A tyrosine on a β-strand of the ribonuclease P protein component from Candidatus Hepatoplasma crinochetorum offers a binder both an aromatic face and a hydroxyl group. The starting design, a 68-residue minibinder with three helices, covers this strand and a neighbouring helix.

Target sequence: MKKIYSLKNKQLFQKVLSEGKKWYSEYFSIFYLPNDETKIGISIPKKHGDAVFRNKQKRQIKNIIGNFQNLNLIKKNFIIIVKKPFYDLSFEKKEQIIINLLNKFI

Starting binder: SEEELGRRYAERFISLFKAHAGIFNDKSLSEKEKEELSEIYSELEDKVQERGKKLPAFRKLLTDFIFQ

Modelled complex:
């Protein structure tokens, strides 16, 4: 799963370099392209923690995204690169930040 | 050479990318100032990317950096 997922992110990033866009914040570096559907790839750099830590962080993000009501309205392929300040946030704050992020792309 | 040019553009993009990240950690900046500076850095990154995007060394070095 994760190895295949990471390779997919690198392939998408190559396409972003040719025709995509970027958006940065304190918590994320985001690379994206228009798409007929919404697809979100999450990348947590290996230097940020071991597999258990990284899987926990990814699960939290995926859970929040999965509860977002208007996800189908975004219509973009995203690569979300997570930055260290995100990890120390409460789940409530993580939820607020991700909801605000997703709403920016509608 | 094409390889050297690609490497130089990748280095410039990476330098801009790192400086851009530093804006968000700068407590002396208001949120409006961060937004304005972020737009300036994004424009500079776009110009470097436009010059480098067809160069294999640029694409490889930048990808390696982003996914390290």
């Amino acid at each position: 799963m994760k190895k295949i997922y990471s390779l997919k992110n690198k392939q998408l990033f190559q396409k972003v370099l040719s025709e995509g866009k970027k958006w940065y914040s304190e918590y994320f570096s985001i690379f994206y392209l228009p798409n007929d559907e919404t697809k979100i790839g999450i990348s947590i750099p290996k230097k940020h923690g071991d597999a258990v830590f990284r899987n926990k962080q990814k699960r939290q993000i995926k859970n929040i995204i999965g509860n977002f009501q208007n996800l189908n309205l975004i219509k973009k392929n995203f690569i979300i690169i997570v930055k260290k300040p995100f990890y120390d946030l409460s789940f409530e704050k993580k939820e607020q930040i991700i909801i605000n992020l997703l709403n920016k792309f509608i | 050479s094409e390889e050297e040019l690609g490497r130089r553009y990748a280095e410039r993009f990476i330098s801009l990318f790192k400086a851009h990240a530093g804006i968000f950690n700068d407590k002396s900046l208001s949120e409006k100032e961060k937004e304005e500076l972020s737009e300036i850095y994004s424009e500079l990154e776009d110009k470097v990317q436009e010059r480098g995007k067809k160069l294999p060394a640029f694409r490889k070095l930048l990808t390696d950096f982003i996914f390290q």

All structures and binding effects described here are computed, not measured. Each candidate is made from, and compared with, the best design so far, called the template. Mutations are always in the binder.

The first candidate carries E45M. In helix 2, E45 lies against target K22 and Y24 and hydrogen-bonds to the tyrosine. Against the template, the variant is predicted to lose on affinity. Methionine still touches Y24, but the hydrogen bond goes, as do the contacts of this position and binder F13 with K22. The carboxylate seems to supply something that nonpolar bulk cannot.

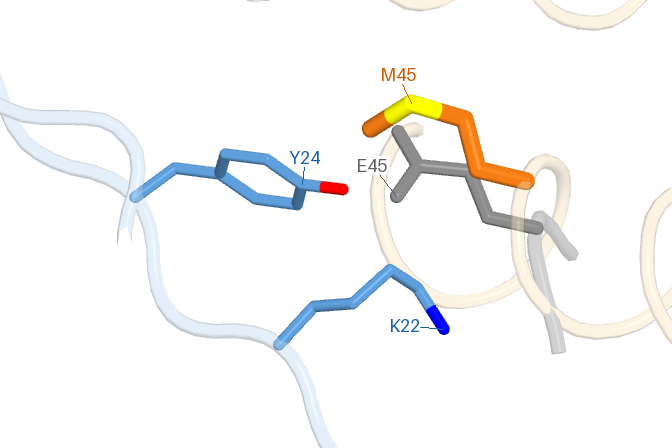
E45M beside target K22 and Y24, with the old side chain gray, the new one orange and target residues blue. In every panel, a dashed line is a polar contact in that particular model; the text goes by what most predictions agree on, which may be fewer bonds.

F17N replaces a helix 1 ring that rests on target Y24, S29 and F31. The computed strength of binding shrinks sharply. Asparagine hydrogen-bonds to Y24 but gives up the packing, which suggests that this aromatic patch favors a broad nonpolar partner.

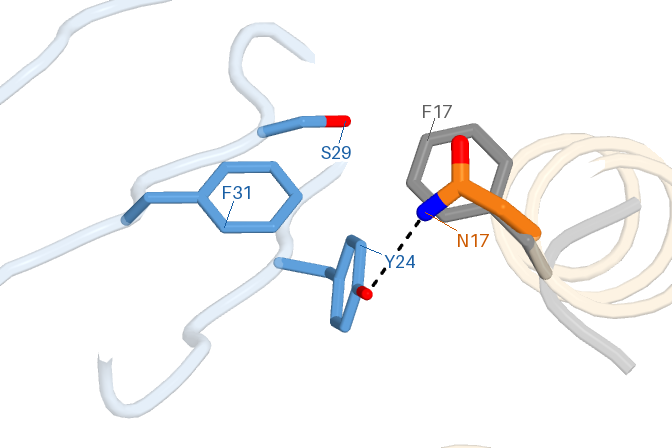
F17N with target Y24, S29 and F31.

The next candidate combines F17M, Q49R and R59I. Besides the F17 ring, these alter Q49, hydrogen-bonded to the backbone of target L17, and R59, which grazes target Q14 and S18. Together they are predicted to weaken binding greatly. No reliable pose emerges, and the effect cannot be divided among them.

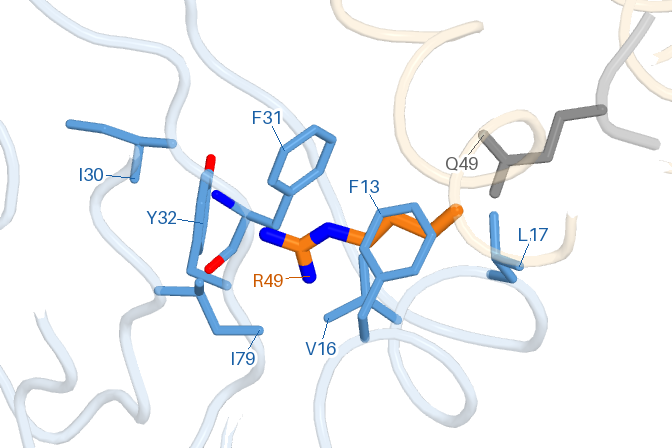
Q49R laid onto the template's pose, near target residues including F13, L17 and F31.

E45R returns to the glutamate that meets target K22 and Y24. Against the template, this variant loses heavily on predicted affinity, and its placement is uncertain. A positive charge beside K22 is plausibly repulsive, and arginine, like methionine, cannot accept a hydrogen bond as a carboxylate does.

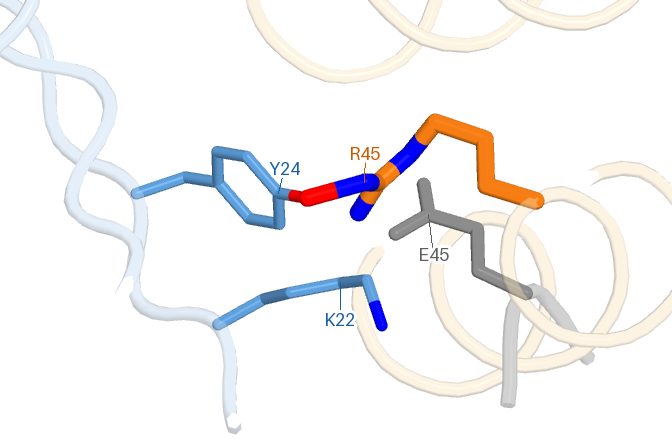
E45R with target K22 and Y24.

E2K, A19S and A57M change residues with no lasting contact with the target. For this variant, the expected strength of binding falls steeply, and no dependable complex is modelled. The contacts offer no explanation.

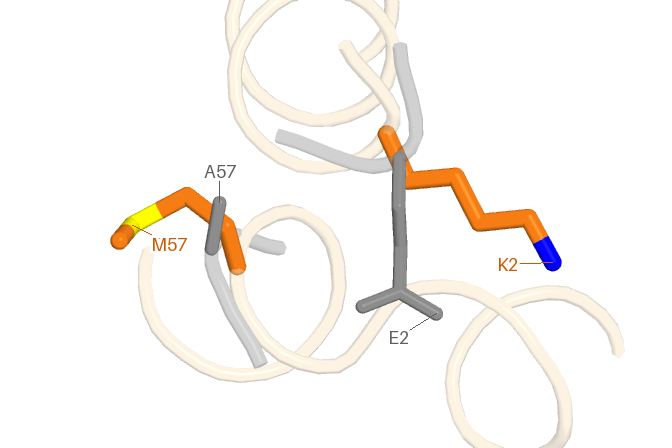
E2K and A57M laid onto the template's pose, with no target residue close enough to draw.

A21L, F58Y and F67W each enlarge a side chain. A21 brushes target K83, F58 has no steady partner, and F67 sits against target F13. The combination is predicted to weaken binding severely and leaves the pose unresolved. Crowding is possible, though no single mutation can be blamed.

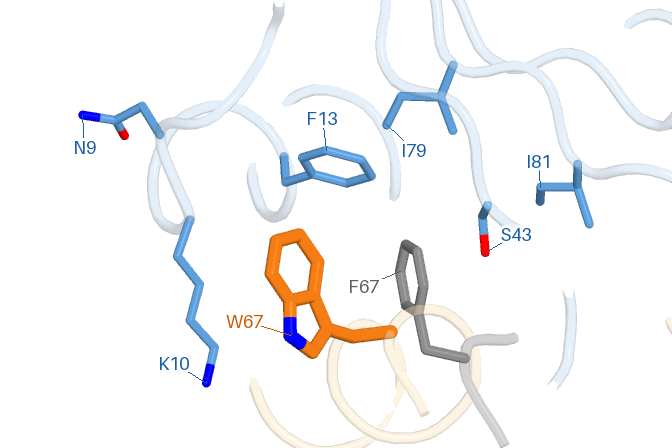
F67W near target residues including F13, S43 and I81.

R8I alters a helix 1 residue that makes no steady contact with the target. Against the template, the variant wins on predicted affinity and becomes the new template. Isoleucine makes no steady contact either, but binder F17 now reaches target I81, and binder Q68 forms a backbone-to-backbone hydrogen bond with target K46. The benefit is presumably indirect, perhaps through the binder's own packing or the removal of a positive charge near a lysine-rich protein.

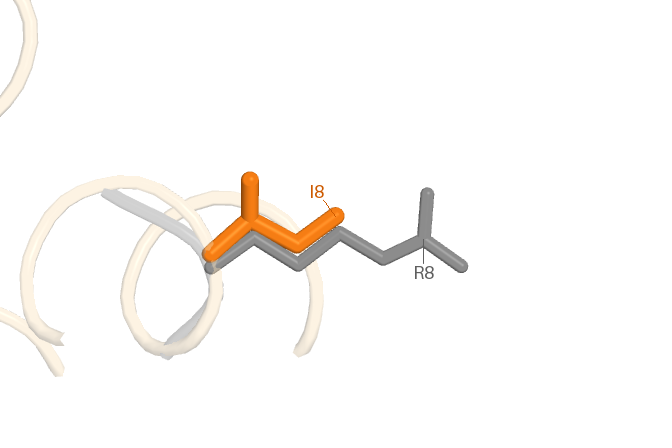
R8I with the old binder laid onto the new pose and no target residue close enough to draw.

Q68D changes the terminal residue whose backbone bonds to target K46. The computed strength of binding stays about level, and the template is retained. Aspartate only skims K46. Meanwhile binder R59 gains a hydrogen bond to target S18 and a salt bridge to E19, while binder K53 and R59 stop packing against S18. These gains and losses may cancel.

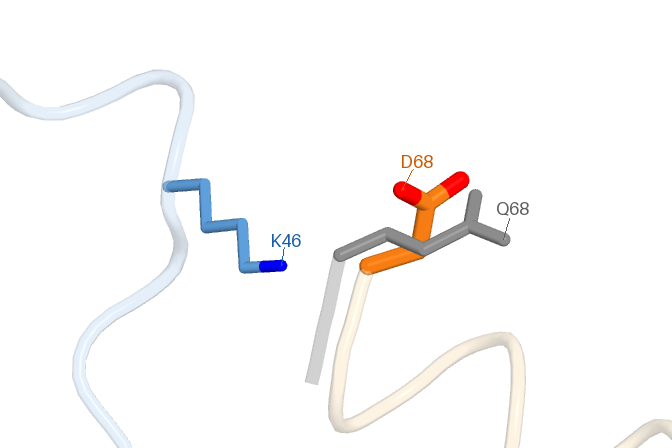
Q68D beside target K46.

F67N replaces the helix 3 ring that contacts target F13. This mutation is predicted to weaken binding. The binder adopts a different pose, with N67 hydrogen-bonding to target Q60 and touching F91. A small polar side chain probably cannot hold helix 3 against F13.

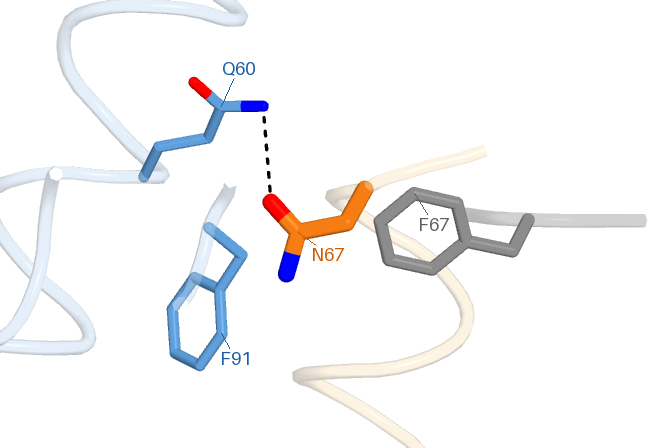
F67N with target Q60 and F91, the old binder laid onto the new pose.

S1N, V48A and F67M come together, the first two at positions without steady target contacts and the third again at the partner of target F13. Against the template, the variant is predicted to win on affinity, and all three mutations are carried forward. M67 keeps the F13 contact, as suits a flexible nonpolar chain. Binder Q49 now packs against target K22, and binder R59 forms a salt bridge with E19, while binder F17, Q49 and K53 lose their packing on target I81, E19 and S18, respectively. The credit belongs to the set as a whole.

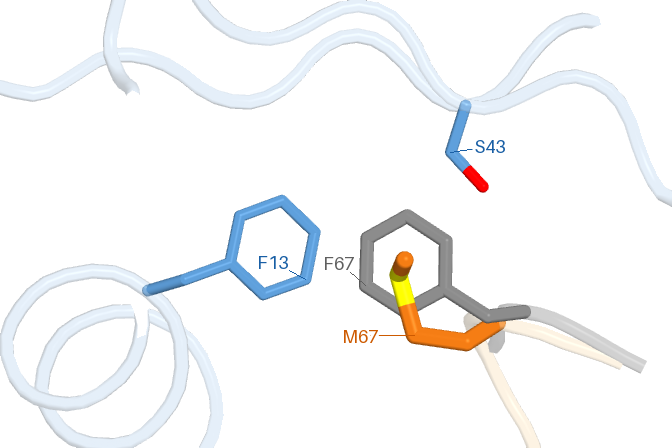
F67M with target F13 and S43.

A21G, N25T and K32E follow. In this template, A21 touches target Y24 and hydrogen-bonds through its backbone to K83, N25 bonds to target K83 and the E26 backbone, and K32 has no steady partner. The predicted strength of binding drops steeply, with no credible pose. Glycine may loosen helix 1, and threonine may be too short for the bonds that asparagine makes.

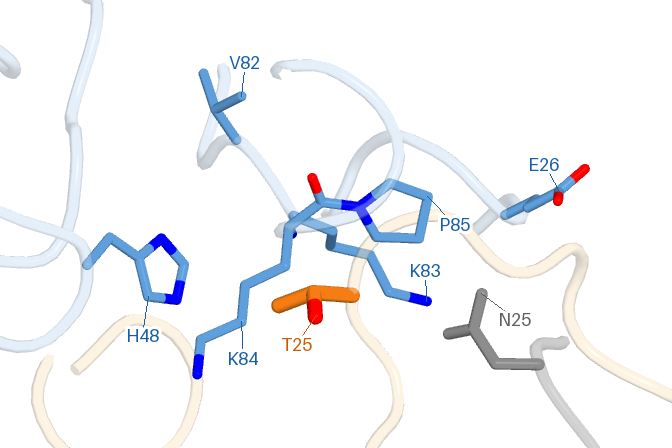
N25T laid onto the template's pose, near target residues including E26 and K83.

L5E puts a charge at a helix 1 position with no persistent target contact. It is predicted to weaken binding greatly, and the binder cannot be placed with confidence. The interface does not account for this, although the leucine may support the binder's fold.

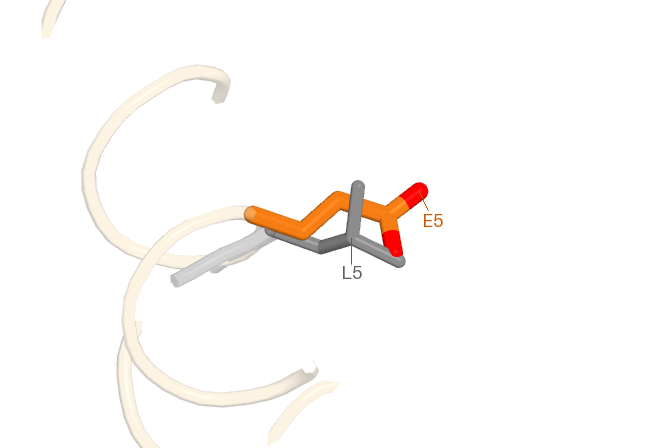
L5E laid onto the template's pose, with no target residue close enough to draw.

F17V, A21S and F58H alter the ring on target Y24, S29 and F31, the alanine at Y24 and K83, and a ring that now rests on target S18. Against the template, the variant loses on modelled affinity. The binder moves to another pose, where V17 meets target R59, S21 grazes target V52, and H58 has no steady partner. Reduced nonpolar contact at the original site is a likely contributor.

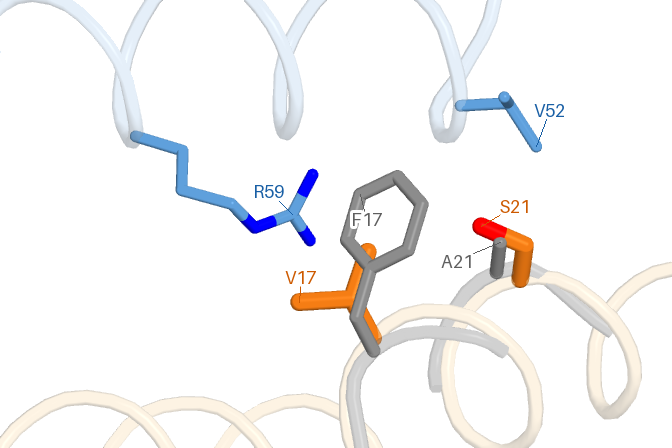
F17V and A21S with target V52 and R59, the old binder laid onto the new pose.

F17I, Q49L and T63S again involve the F17 ring, along with T63, which touches target L17. Q49 by now packs against target K22 and hydrogen-bonds to it and to the backbone of L17 and G20. For this variant, computed binding strength shrinks greatly, and no trustworthy pose is found. Leucine cannot make the glutamine's side-chain hydrogen bonds, though the other mutations may matter as much.

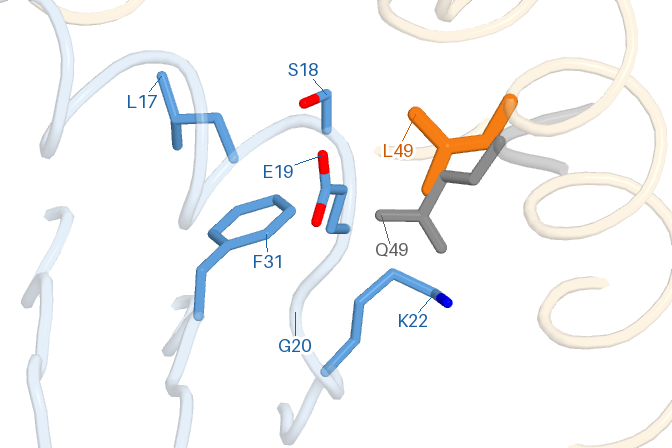
Q49L near target residues including L17, G20 and K22.

N25W, E45L and Q49I exchange polar residues for hydrophobic ones. N25 bonds to target E26 and K83, E45 to Y24, and Q49 to L17, G20 and K22. The set is predicted to weaken binding drastically, leaving no settled pose. Stripping partners from so many polar groups is the probable cost.

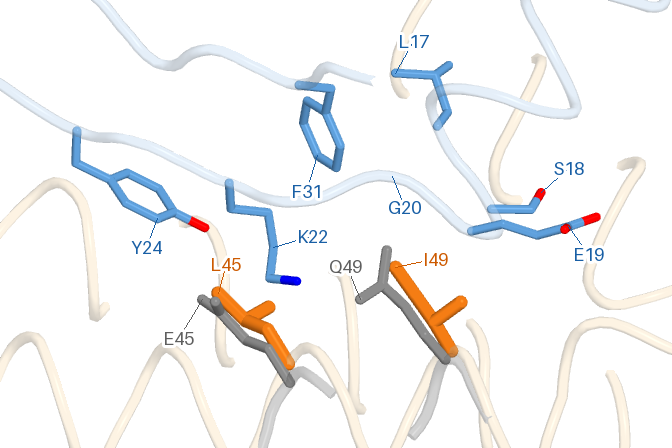
Q49I and E45L laid onto the template's pose, near target residues including G20, K22 and Y24.

I66V shortens a helix 3 residue that lies against target L17 and I81 and bonds through its backbone to S43. Against the template, the variant roughly ties on predicted affinity and is not adopted. Valine preserves these contacts and also touches target F13, so either branched side chain appears to fit.

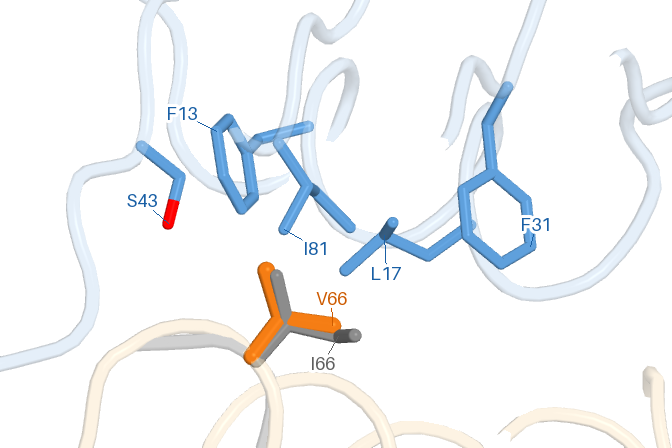
I66V with target F13, L17, F31, S43 and I81.

K53M, R59Q and M67P affect K53, which leans on target E19, R59, which forms a salt bridge with it, and M67, the partner of target F13. The expected strength of binding shrinks markedly. The pose shifts, with M53 against target S18, Q59 just reaching it, and P67 making a backbone hydrogen bond to target S43. Binder N25 loses its bonds to E26 and K83, and Q49 its packing on K22. Both the loss of positive charge near E19 and a proline in helix 3 could contribute.

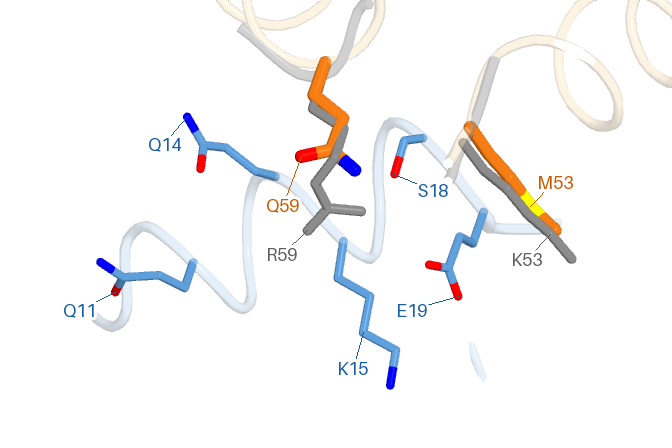
R59Q and K53M near target Q11, Q14, K15, S18 and E19.

A21I, F24E and Q49M change the alanine at target Y24 and K83, the binder ring on target Y24 and S25, and the glutamine bonded to target L17, G20 and K22. Together they are predicted to weaken binding greatly, and the model yields no firm pose. Added bulk, a charge in place of a ring and lost hydrogen bonds are all possible causes.

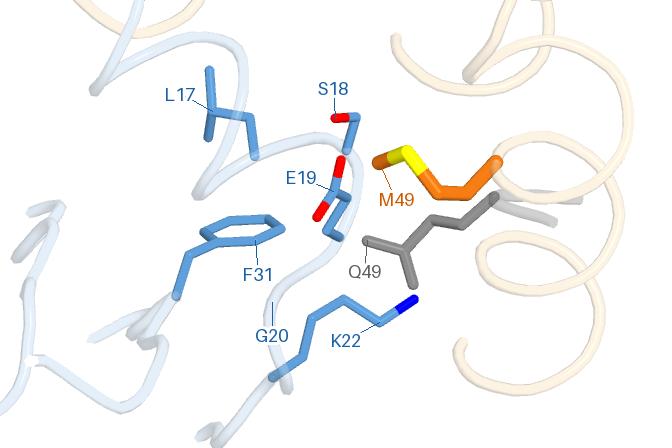
Q49M near target residues including L17, G20 and K22.

The best design overall therefore carries S1N, R8I, V48A and F67M. It is predicted to bind far better than the starting design, with a confidently modelled interface.

Final binder: NEEELGRIYAERFISLFKAHAGIFNDKSLSEKEKEELSEIYSELEDKAQERGKKLPAFRKLLTDFIMQ

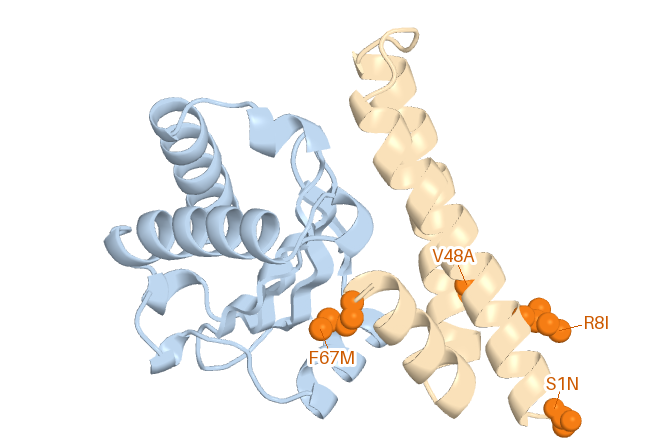
The final complex, with the target pale blue, the binder pale orange and side chains that differ from the start as orange spheres.

The predictions favor a binder that covers this target's nonpolar patches and satisfies the polar groups around them. Single mutations give the clearest support to an aromatic ring at binder position 17, over target Y24, S29 and F31, and to glutamate at 45, beside K22 and Y24. They also favor a nonpolar residue at 67 against target F13, and allow isoleucine or valine at 66 against L17 and I81. Away from the interface, they prefer leucine to glutamate at 5 and isoleucine to arginine at 8.

Evidence from combined mutations is less certain, but it favors keeping binder A21 and F24 on the tyrosine, N25 and Q49 as hydrogen-bonding partners, and K53 and R59 near target E19. The changes to avoid, on these predictions, are small polar residues at 17 or 67, a positive charge at 45, and hydrophobic replacements for the side chains that hydrogen-bond to the target.